# Fitting a minibinder to a ThsB TIR-like domain

How can a small protein cover exposed aromatic side chains while accommodating the charged and polar groups beside them? Burying a ring is usually favorable, but taking water away from a charge is costly unless a partner replaces it. This site on the Thoeris protein ThsB TIR-like domain-containing protein from Bacteroidota presents both kinds of chemistry to a 72-residue minibinder.

Target sequence: MPRYSFFSFSYEDVKNFRVNVVRNSWLHHNDDQTFYDASIWEDERTNSPAKLKRLIEYGLQGTSVTAVLIGADTAHRRWVKYEIIKSFEQGKGILGVHINRIRDKNRCIAVKGLNPLDRLAFEISNDGRKINFYELIKGEWYVYGDLPEINNKKSNTLYFESGWFSNDFGKFYRFSEYFESYCWTNDDGYKNYCLWVEEAAEQAGR

Starting binder: MIKLSFEVRDKNGEFEYDAVLEYPESKINKGKVLVIKKDGIQYYLHFYPGILIVEFIDRNGEARLKEFDLEE

Predicted starting complex, target first:
Amino acid sequence: MPRYSFFSFSYEDVKNFRVNVVRNSWLHHNDDQTFYDASIWEDERTNSPAKLKRLIEYGLQGTSVTAVLIGADTAHRRWVKYEIIKSFEQGKGILGVHINRIRDKNRCIAVKGLNPLDRLAFEISNDGRKINFYELIKGEWYVYGDLPEINNKKSNTLYFESGWFSNDFGKFYRFSEYFESYCWTNDDGYKNYCLWVEEAAEQAGR
Amino acid sequence: MIKLSFEVRDKNGEFEYDAVLEYPESKINKGKVLVIKKDGIQYYLHFYPGILIVEFIDRNGEARLKEFDLEE
């Protein structure tokens, strides 16, 4: 079965060409495979939040892994955060890929942006029935407003193997404590990205 | 085959070229991005309910978005 990935990114990194380096590497290595993404909607200010959520959910259909392509401002994008949280809710593989060292259209590298996986968190309730989400804003954790709480599905294995979550009930975890991040350039993403995607999928039981 | 035509203009509004893309209706993957290379430019076609978004980097290196209505 082909591996379908969702790319989550800031539209600024489309403008600076970095997103397309990753997209083209994926297409080169995966003949007849496609990708999904929905972050292009961030510039559509006339779209309601409800419409954008539906479009993101539509773009996530049929994918098994979400790769967050992390540029300078990615961690602050509302809809990148939503894509990550919905991917978690849907039990998808998740990974981060820092793209700041990919040279832009002017052949410059950028400063390493904050990792959105460091700035999102979850907590499973003590009875294991709920998962609450949080976001880090100016050094403080707040309830994540766009999807504060979900039901943990009756199968404790929908996101992780049984036993992982049973030991984690009542504990607060950043997403980065569970999901790996890499640097495209320093970790040779051209060669290794497809392996990273498969590892993320295996982590999620996909 | 479906033909899609639109004008590409520079940042001053001056005409540069007409983009003409063709895609088979039977190969549209709902929710998936279809990639078309034409005349040295790579176009990303995003199919959503009632809407097609075409994104590309133009010949001047500027990111572009074009939105089209689709019949459902």

Every structure here, and every verdict on whether a change helps, hurts or preserves binding, is computed rather than measured. Each variant is built on the current lead, initially the starting binder. Changed residues belong to the binder, and their partners are marked as the target's.

## Phenylalanine in place of Gly31, leucine for Lys32, valine for Phe47, threonine for Ile57

Lys32 hydrogen-bonds to target Tyr4 and lies against target Tyr36, while Ile57 rests on target Phe17. Gly31 and Phe47 only graze the surface.

These changes may render the binder less potent than the current lead, the prediction suggests. Leu32 and Thr57 make only glancing contact, which could explain the loss, although no single change is isolated.

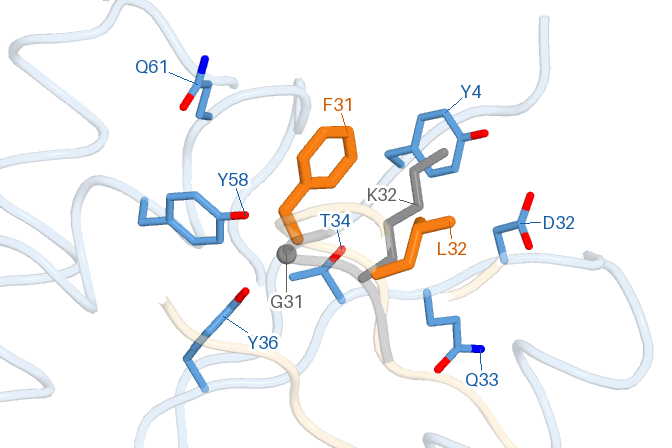
Leucine for Lys32 and phenylalanine for Gly31 near target Tyr4 and Tyr36, with old side chains gray, new ones orange and target residues blue. Dashes in these pictures mark polar contacts in a single prediction; only those that persist from model to model count as bonds in the text.

## Leucine in place of Ile51

Ile51 sits against target Trp41. In the prediction, the leucine variant looks like a wash. Leu51 meets the same ring, so the position of the side chain's branch seems unimportant.

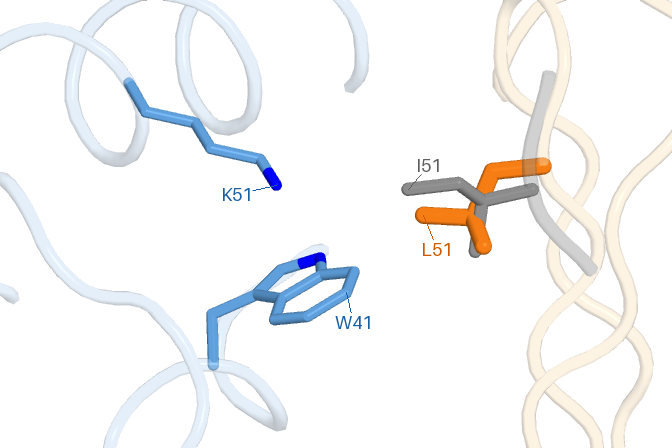
Leucine for Ile51 beside target Trp41 and Lys51.

## Phenylalanine in place of Val33, leucine for Tyr44 and Ala63, aspartate for Glu55

Val33 pairs backbones with target Phe35, and Tyr44 hydrogen-bonds to target Asn20 and Asn24. Glu55 forms a salt bridge with target Arg23, and Ala63 touches target Lys15.

This variant is expected to bind far less tightly than the current lead. It cannot be placed reliably on the target, so contacts cannot identify the cause.

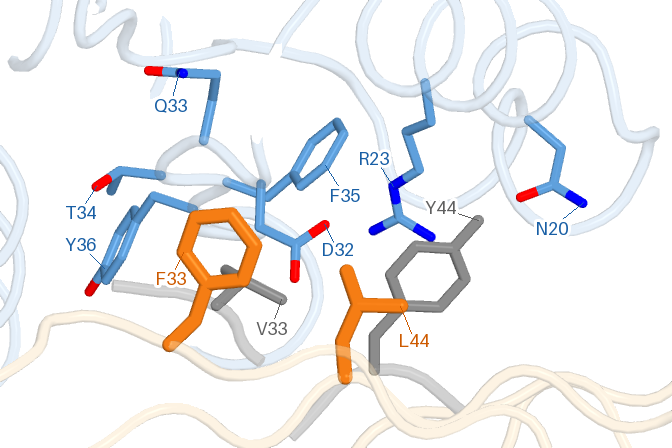
Phenylalanine for Val33 and leucine for Tyr44, with target Arg23 and Phe35.

## Glutamine in place of Tyr44

Besides making hydrogen bonds, Tyr44 lies against target Asn20, Arg23 and Phe35. Versus the current lead, the glutamine variant is predicted to bind far worse, and no dependable bound arrangement emerges. Glutamine can still form hydrogen bonds, which suggests that the missing ring is the problem.

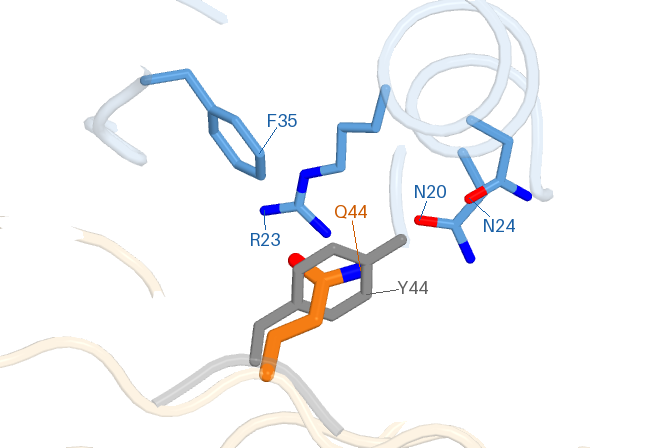
Glutamine for Tyr44, with target Asn20, Arg23, Asn24 and Phe35.

## Glycine in place of Lys32, alanine for Val33, phenylalanine for His46 and Tyr48

Lys32, Val33 and His46 touch target Tyr4, Phe35 and Ile40, respectively. Tyr48 hydrogen-bonds to the target's Trp41 and Asp37 backbone.

With these changes present, the binder's modelled grip holds steady. Phe46 meets target Phe35, Tyr36 and Asp37, while Phe48 meets target Tyr36, Ile40, Leu55 and Tyr58. This packing, with new binder backbone bonds to target Tyr36, may offset the lost contacts.

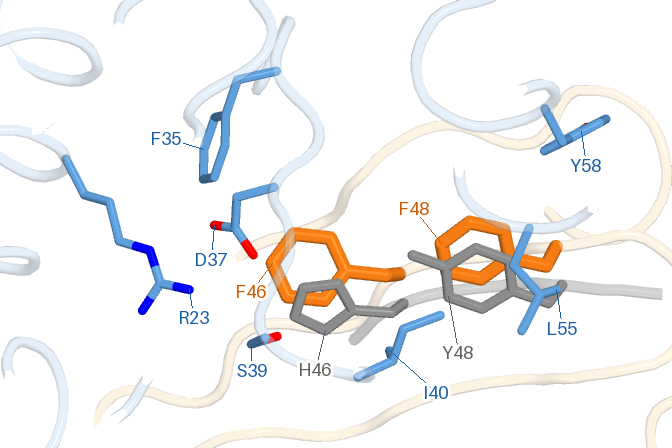
Phenylalanine for both Tyr48 and His46, among target Phe35, Ile40 and Tyr58.

## Valine in place of Ile51

Ile51 contacts target Trp41. Carrying valine, the binder is predicted to bind like the current lead. The shorter side chain still reaches that ring, so the extra carbon appears dispensable.

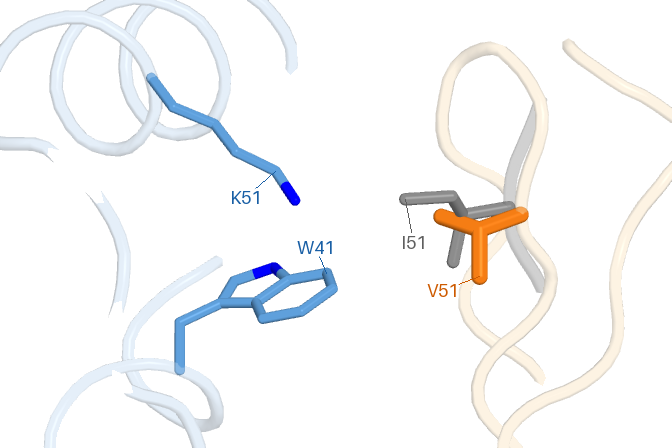
Valine for Ile51 beside target Trp41 and Lys51.

## Aspartate in place of Glu67

Glu67 lies near another negative charge, target Glu44. Aspartate is expected to leave the binder about equally potent. Asp67 forms a salt bridge with target Arg45, but perhaps water competes too well for this pairing to add much.

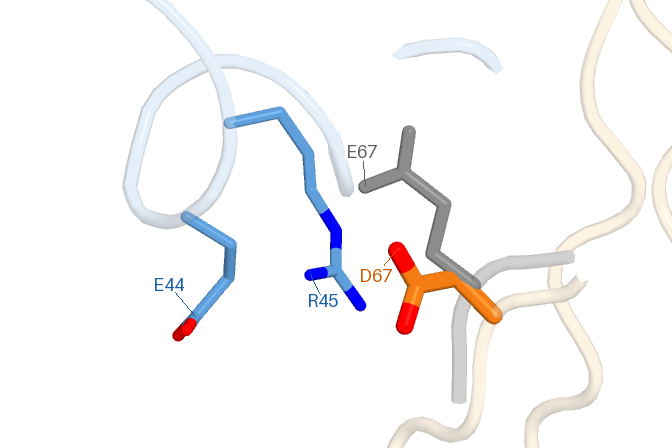
Aspartate for Glu67 near target Glu44 and Arg45.

## Phenylalanine in place of Lys32, glutamine for Tyr44, methionine for Tyr48, valine for Glu55

The original residues make polar contacts with, respectively, target Tyr4, Asn20, Trp41 and Arg23, among others. As computed, this variant looks like a large step backward, with no trustworthy placement on the target. Gln44 was damaging alone and may suffice to explain it.

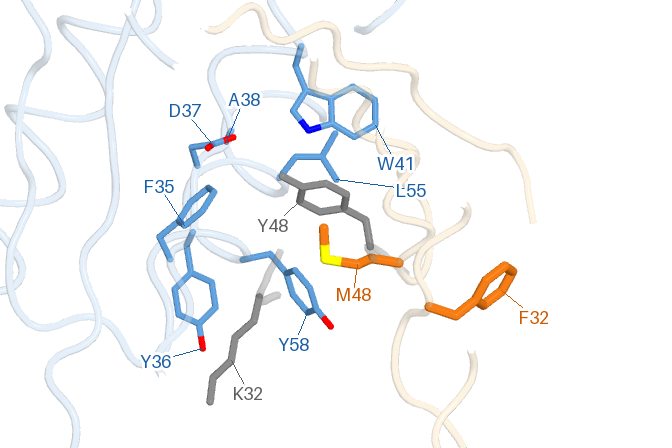
Methionine for Tyr48 and phenylalanine for Lys32, overlaid on the earlier design's pose near target Tyr36, Trp41 and Tyr58.

## Glutamate in place of Lys30, phenylalanine for Tyr44, histidine for Ile53, aspartate for Glu62

Tyr44 bonds to target Asn20 and Asn24, and Ile53 touches target Ile40 and Trp41. Lys30 and Glu62 make marginal contact.

By prediction, this variant should bind about as well as the current lead. Phe44 stays against target Arg23, and His53 against target Trp41. Position 44 apparently needs its ring more than its hydroxyl.

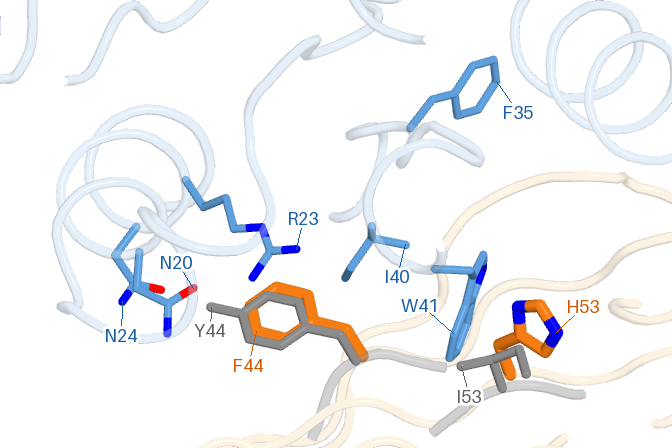
Phenylalanine for Tyr44 and histidine for Ile53, with target Arg23 and Trp41.

## Methionine in place of Leu65

Leu65 leans on target Tyr11. Versus the current lead, still the starting binder, this variant is modelled to bind equally well. Met65 keeps that contact, so one nonpolar side chain seems to stand in for the other.

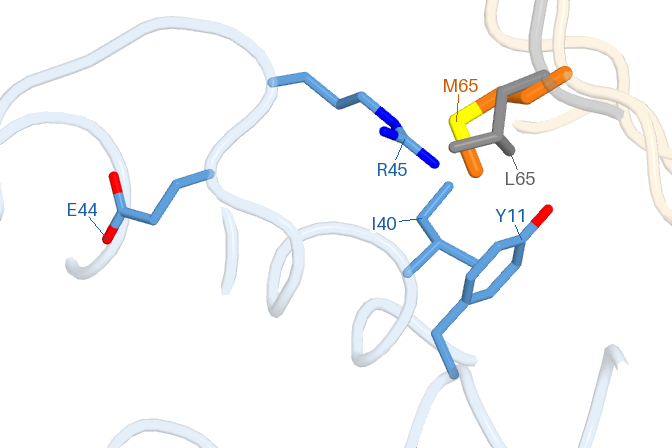
Methionine for Leu65 near target Tyr11, Ile40 and Glu44.

## Tyrosine in place of Lys30

Lys30, in a loop, only brushes target Tyr36 and Tyr58. Provided tyrosine is present, the binder's hold is predicted to tighten.

Tyr30 settles against target Tyr58, probably burying surface that the flexible lysine leaves exposed. The gain comes even though binder Tyr48 loses some contacts. This variant becomes the current lead.

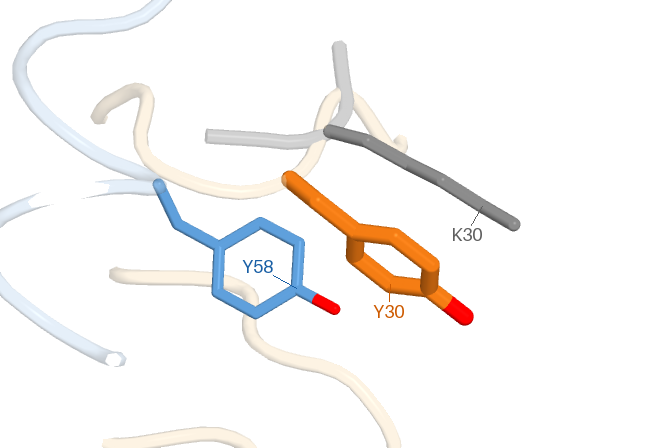
Tyrosine for Lys30 beside target Tyr58.

## Threonine in place of Asn29, glutamine for Tyr30, methionine for His46, arginine for Glu67

In the new lead, Tyr30 and His46 rest on target Tyr58 and Tyr36, respectively. Asn29 and Glu67 lack steady partners.

Carrying these changes, the binder is expected to bind worse. Gln30 still contacts target Tyr58 and Arg67 pairs with target Glu44, but Met46 scarcely reaches the target. Losing the two rings may outweigh the added polar contacts.

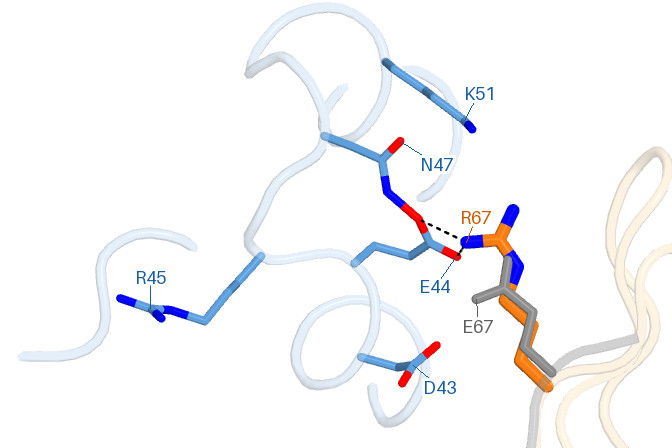
Arginine for Glu67 near target Glu44, Arg45 and Lys51.

## Phenylalanine in place of Tyr44

Tyr44 now hydrogen-bonds to target Asn20 and lies along target Arg23. Phenylalanine is predicted to leave potency about unchanged. Phe44 fits against target Asn20, Arg23 and Phe35, and because only the hydroxyl is removed, this strengthens the inference that the ring does the work.

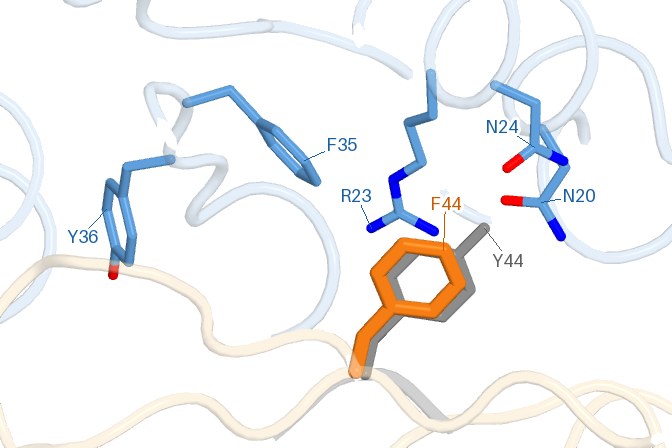
Phenylalanine for Tyr44 among target Asn20, Arg23 and Phe35.

## Alanine in place of Val33

Val33 touches target Thr34 and Phe35, and its backbone bonds to target Gln33. The alanine variant looks like a step backward in predicted binding.

Ala33 touches and pairs backbones with target Phe35 but loses the other contacts. Reduced packing may be responsible, although an earlier variant tolerated alanine amid other changes, so context seems to matter.

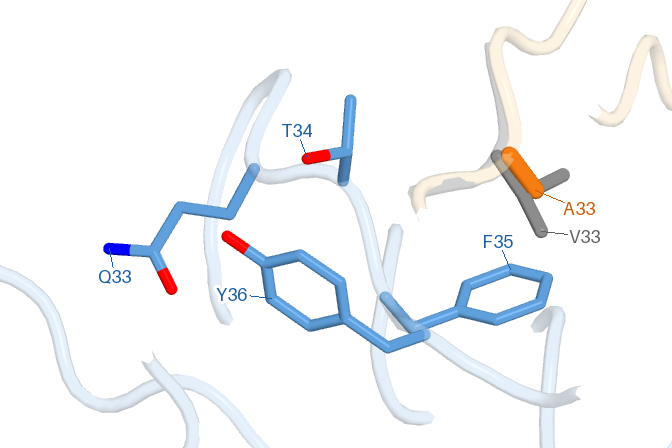
Alanine for Val33 beside target Thr34 and Phe35.

## Valine in place of Lys32, phenylalanine for Leu34, leucine for His46, asparagine for Glu55

Lys32 bonds to the target backbone at Tyr58, Gly59 and Gln61, while Leu34 skims target Gln33. His46 touches target Tyr36, and Glu55 pairs with target Arg23.

This variant should, by prediction, bind far less tightly than the current lead. Val32 and Leu46 find other packing, but the lysine's bonds vanish, and Asn55 offers hydrogen bonds without a salt bridge. Losing that charge pair is plausibly costly, though its effect is not isolated.

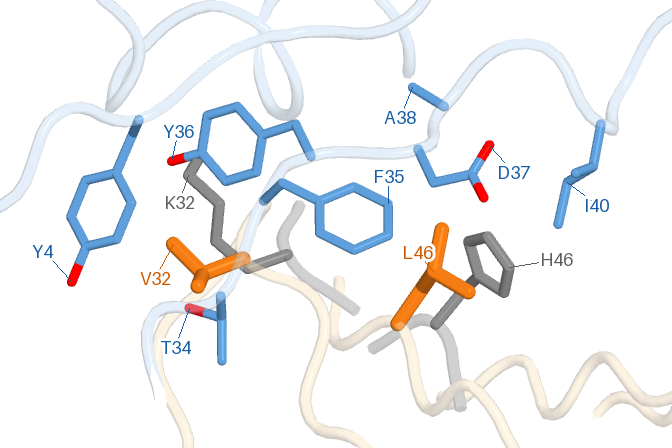
Valine for Lys32 and leucine for His46, with target Thr34, Tyr36 and Ile40.

## Lysine in place of Leu65

Leu65 contacts target Tyr11 and Ile40. Versus the current lead, the lysine variant is computed to bind better.

Lys65 stays against target Ile40 and forms salt bridges with target Asp43 and Glu44. Lysine probably suits this boundary because its hydrocarbon stem covers nonpolar surface while its charged tip reaches the acids. This variant, which retains Tyr30, becomes the current lead.

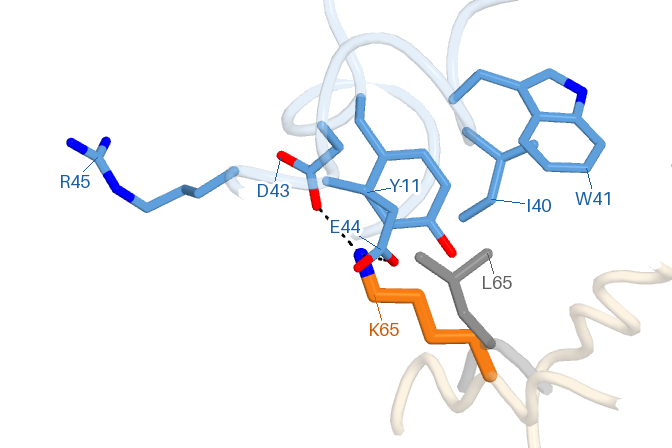
Lysine for Leu65 near target Ile40, Asp43 and Glu44.

## Arginine in place of Asp18, leucine for Gln42 and Lys65, asparagine for Gly61

Gln42 hydrogen-bonds to target Asn24, and Lys65 pairs with target Asp43 and Glu44. Gly61 makes faint contact, and Asp18 has no steady partner.

With these changes present, the modelled hold loosens. Asn61 gains contact with target Phe17 and Lys105, but the leucines give up the hydrogen bond and salt bridges. Reversing the preceding gain at position 65 likely contributes.

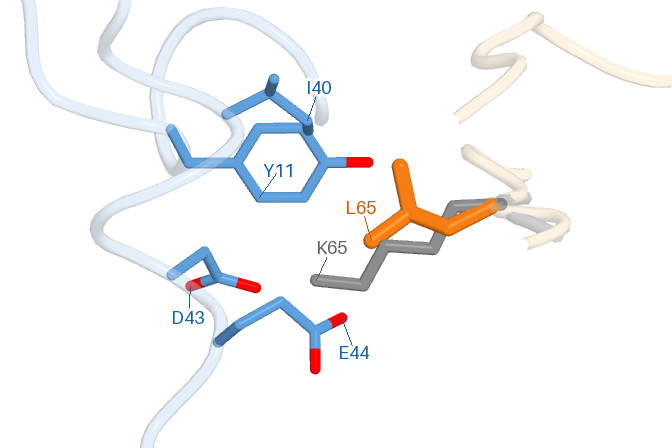
Leucine for Lys65 near target Tyr11, Asp43 and Glu44.

## Alanine in place of Ile2, glutamate for Asn29, leucine for Ile51, aspartate for Glu55

Ile2 and Asn29 have no steady target partners. Ile51 touches target Trp41, and Glu55 engages target Tyr11 and Arg23.

Carrying these changes, the binder is predicted to bind better than the current lead, and all four are kept. Glu29 hydrogen-bonds to target Tyr36, Leu51 meets target Leu55, and Asp55 preserves the bridge to target Arg23. Ala2 stays out of the interface. The new hydrogen bond may help, but credit cannot be assigned, and Leu51 alone was neutral earlier.

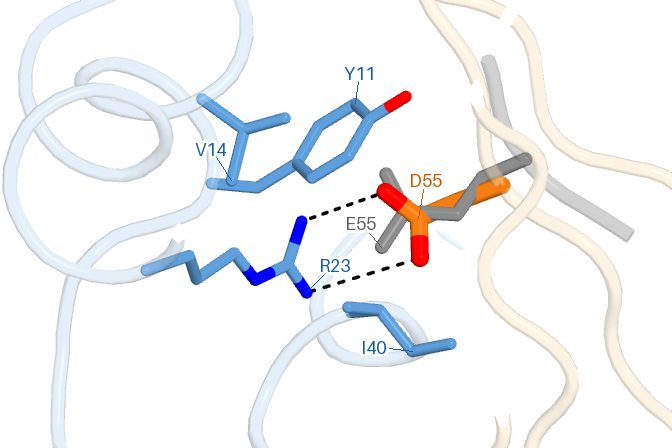
Aspartate for Glu55 near target Tyr11 and Arg23.

## The resulting design

The best design overall combines Ala2, Glu29, Tyr30, Leu51, Asp55 and Lys65. It is predicted to bind far better than the starting binder, with a confidently modelled interface.

Final sequence: MAKLSFEVRDKNGEFEYDAVLEYPESKIEYGKVLVIKKDGIQYYLHFYPGLLIVDFIDRNGEARKKEFDLEE

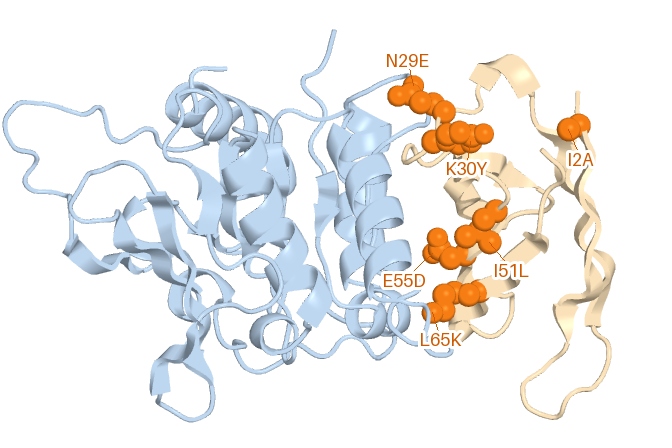
The whole final complex, with the target pale blue, the binder pale orange and side chains that differ from the start as orange spheres.

## What this target wants from a binder

The predictions favor an aromatic ring at binder position 44, against target Asn20, Arg23 and Phe35, where tyrosine and phenylalanine both serve. They also favor tyrosine at 30, against target Tyr58, and lysine at 65, spanning target Ile40 and the acidic patch around target Glu44. Single changes support each of these preferences.

With less certainty, they favor an acid of either length at binder position 55, facing target Arg23. Valine suits position 33, while 51 accepts isoleucine, leucine or valine.

The predictions argue against removing the ring at 44, and more tentatively against shrinking 33 or neutralizing 55. An added salt bridge is not automatically useful either: the one from binder Asp67 brings no computed gain, whereas Lys65, which combines charge pairing with packing, does.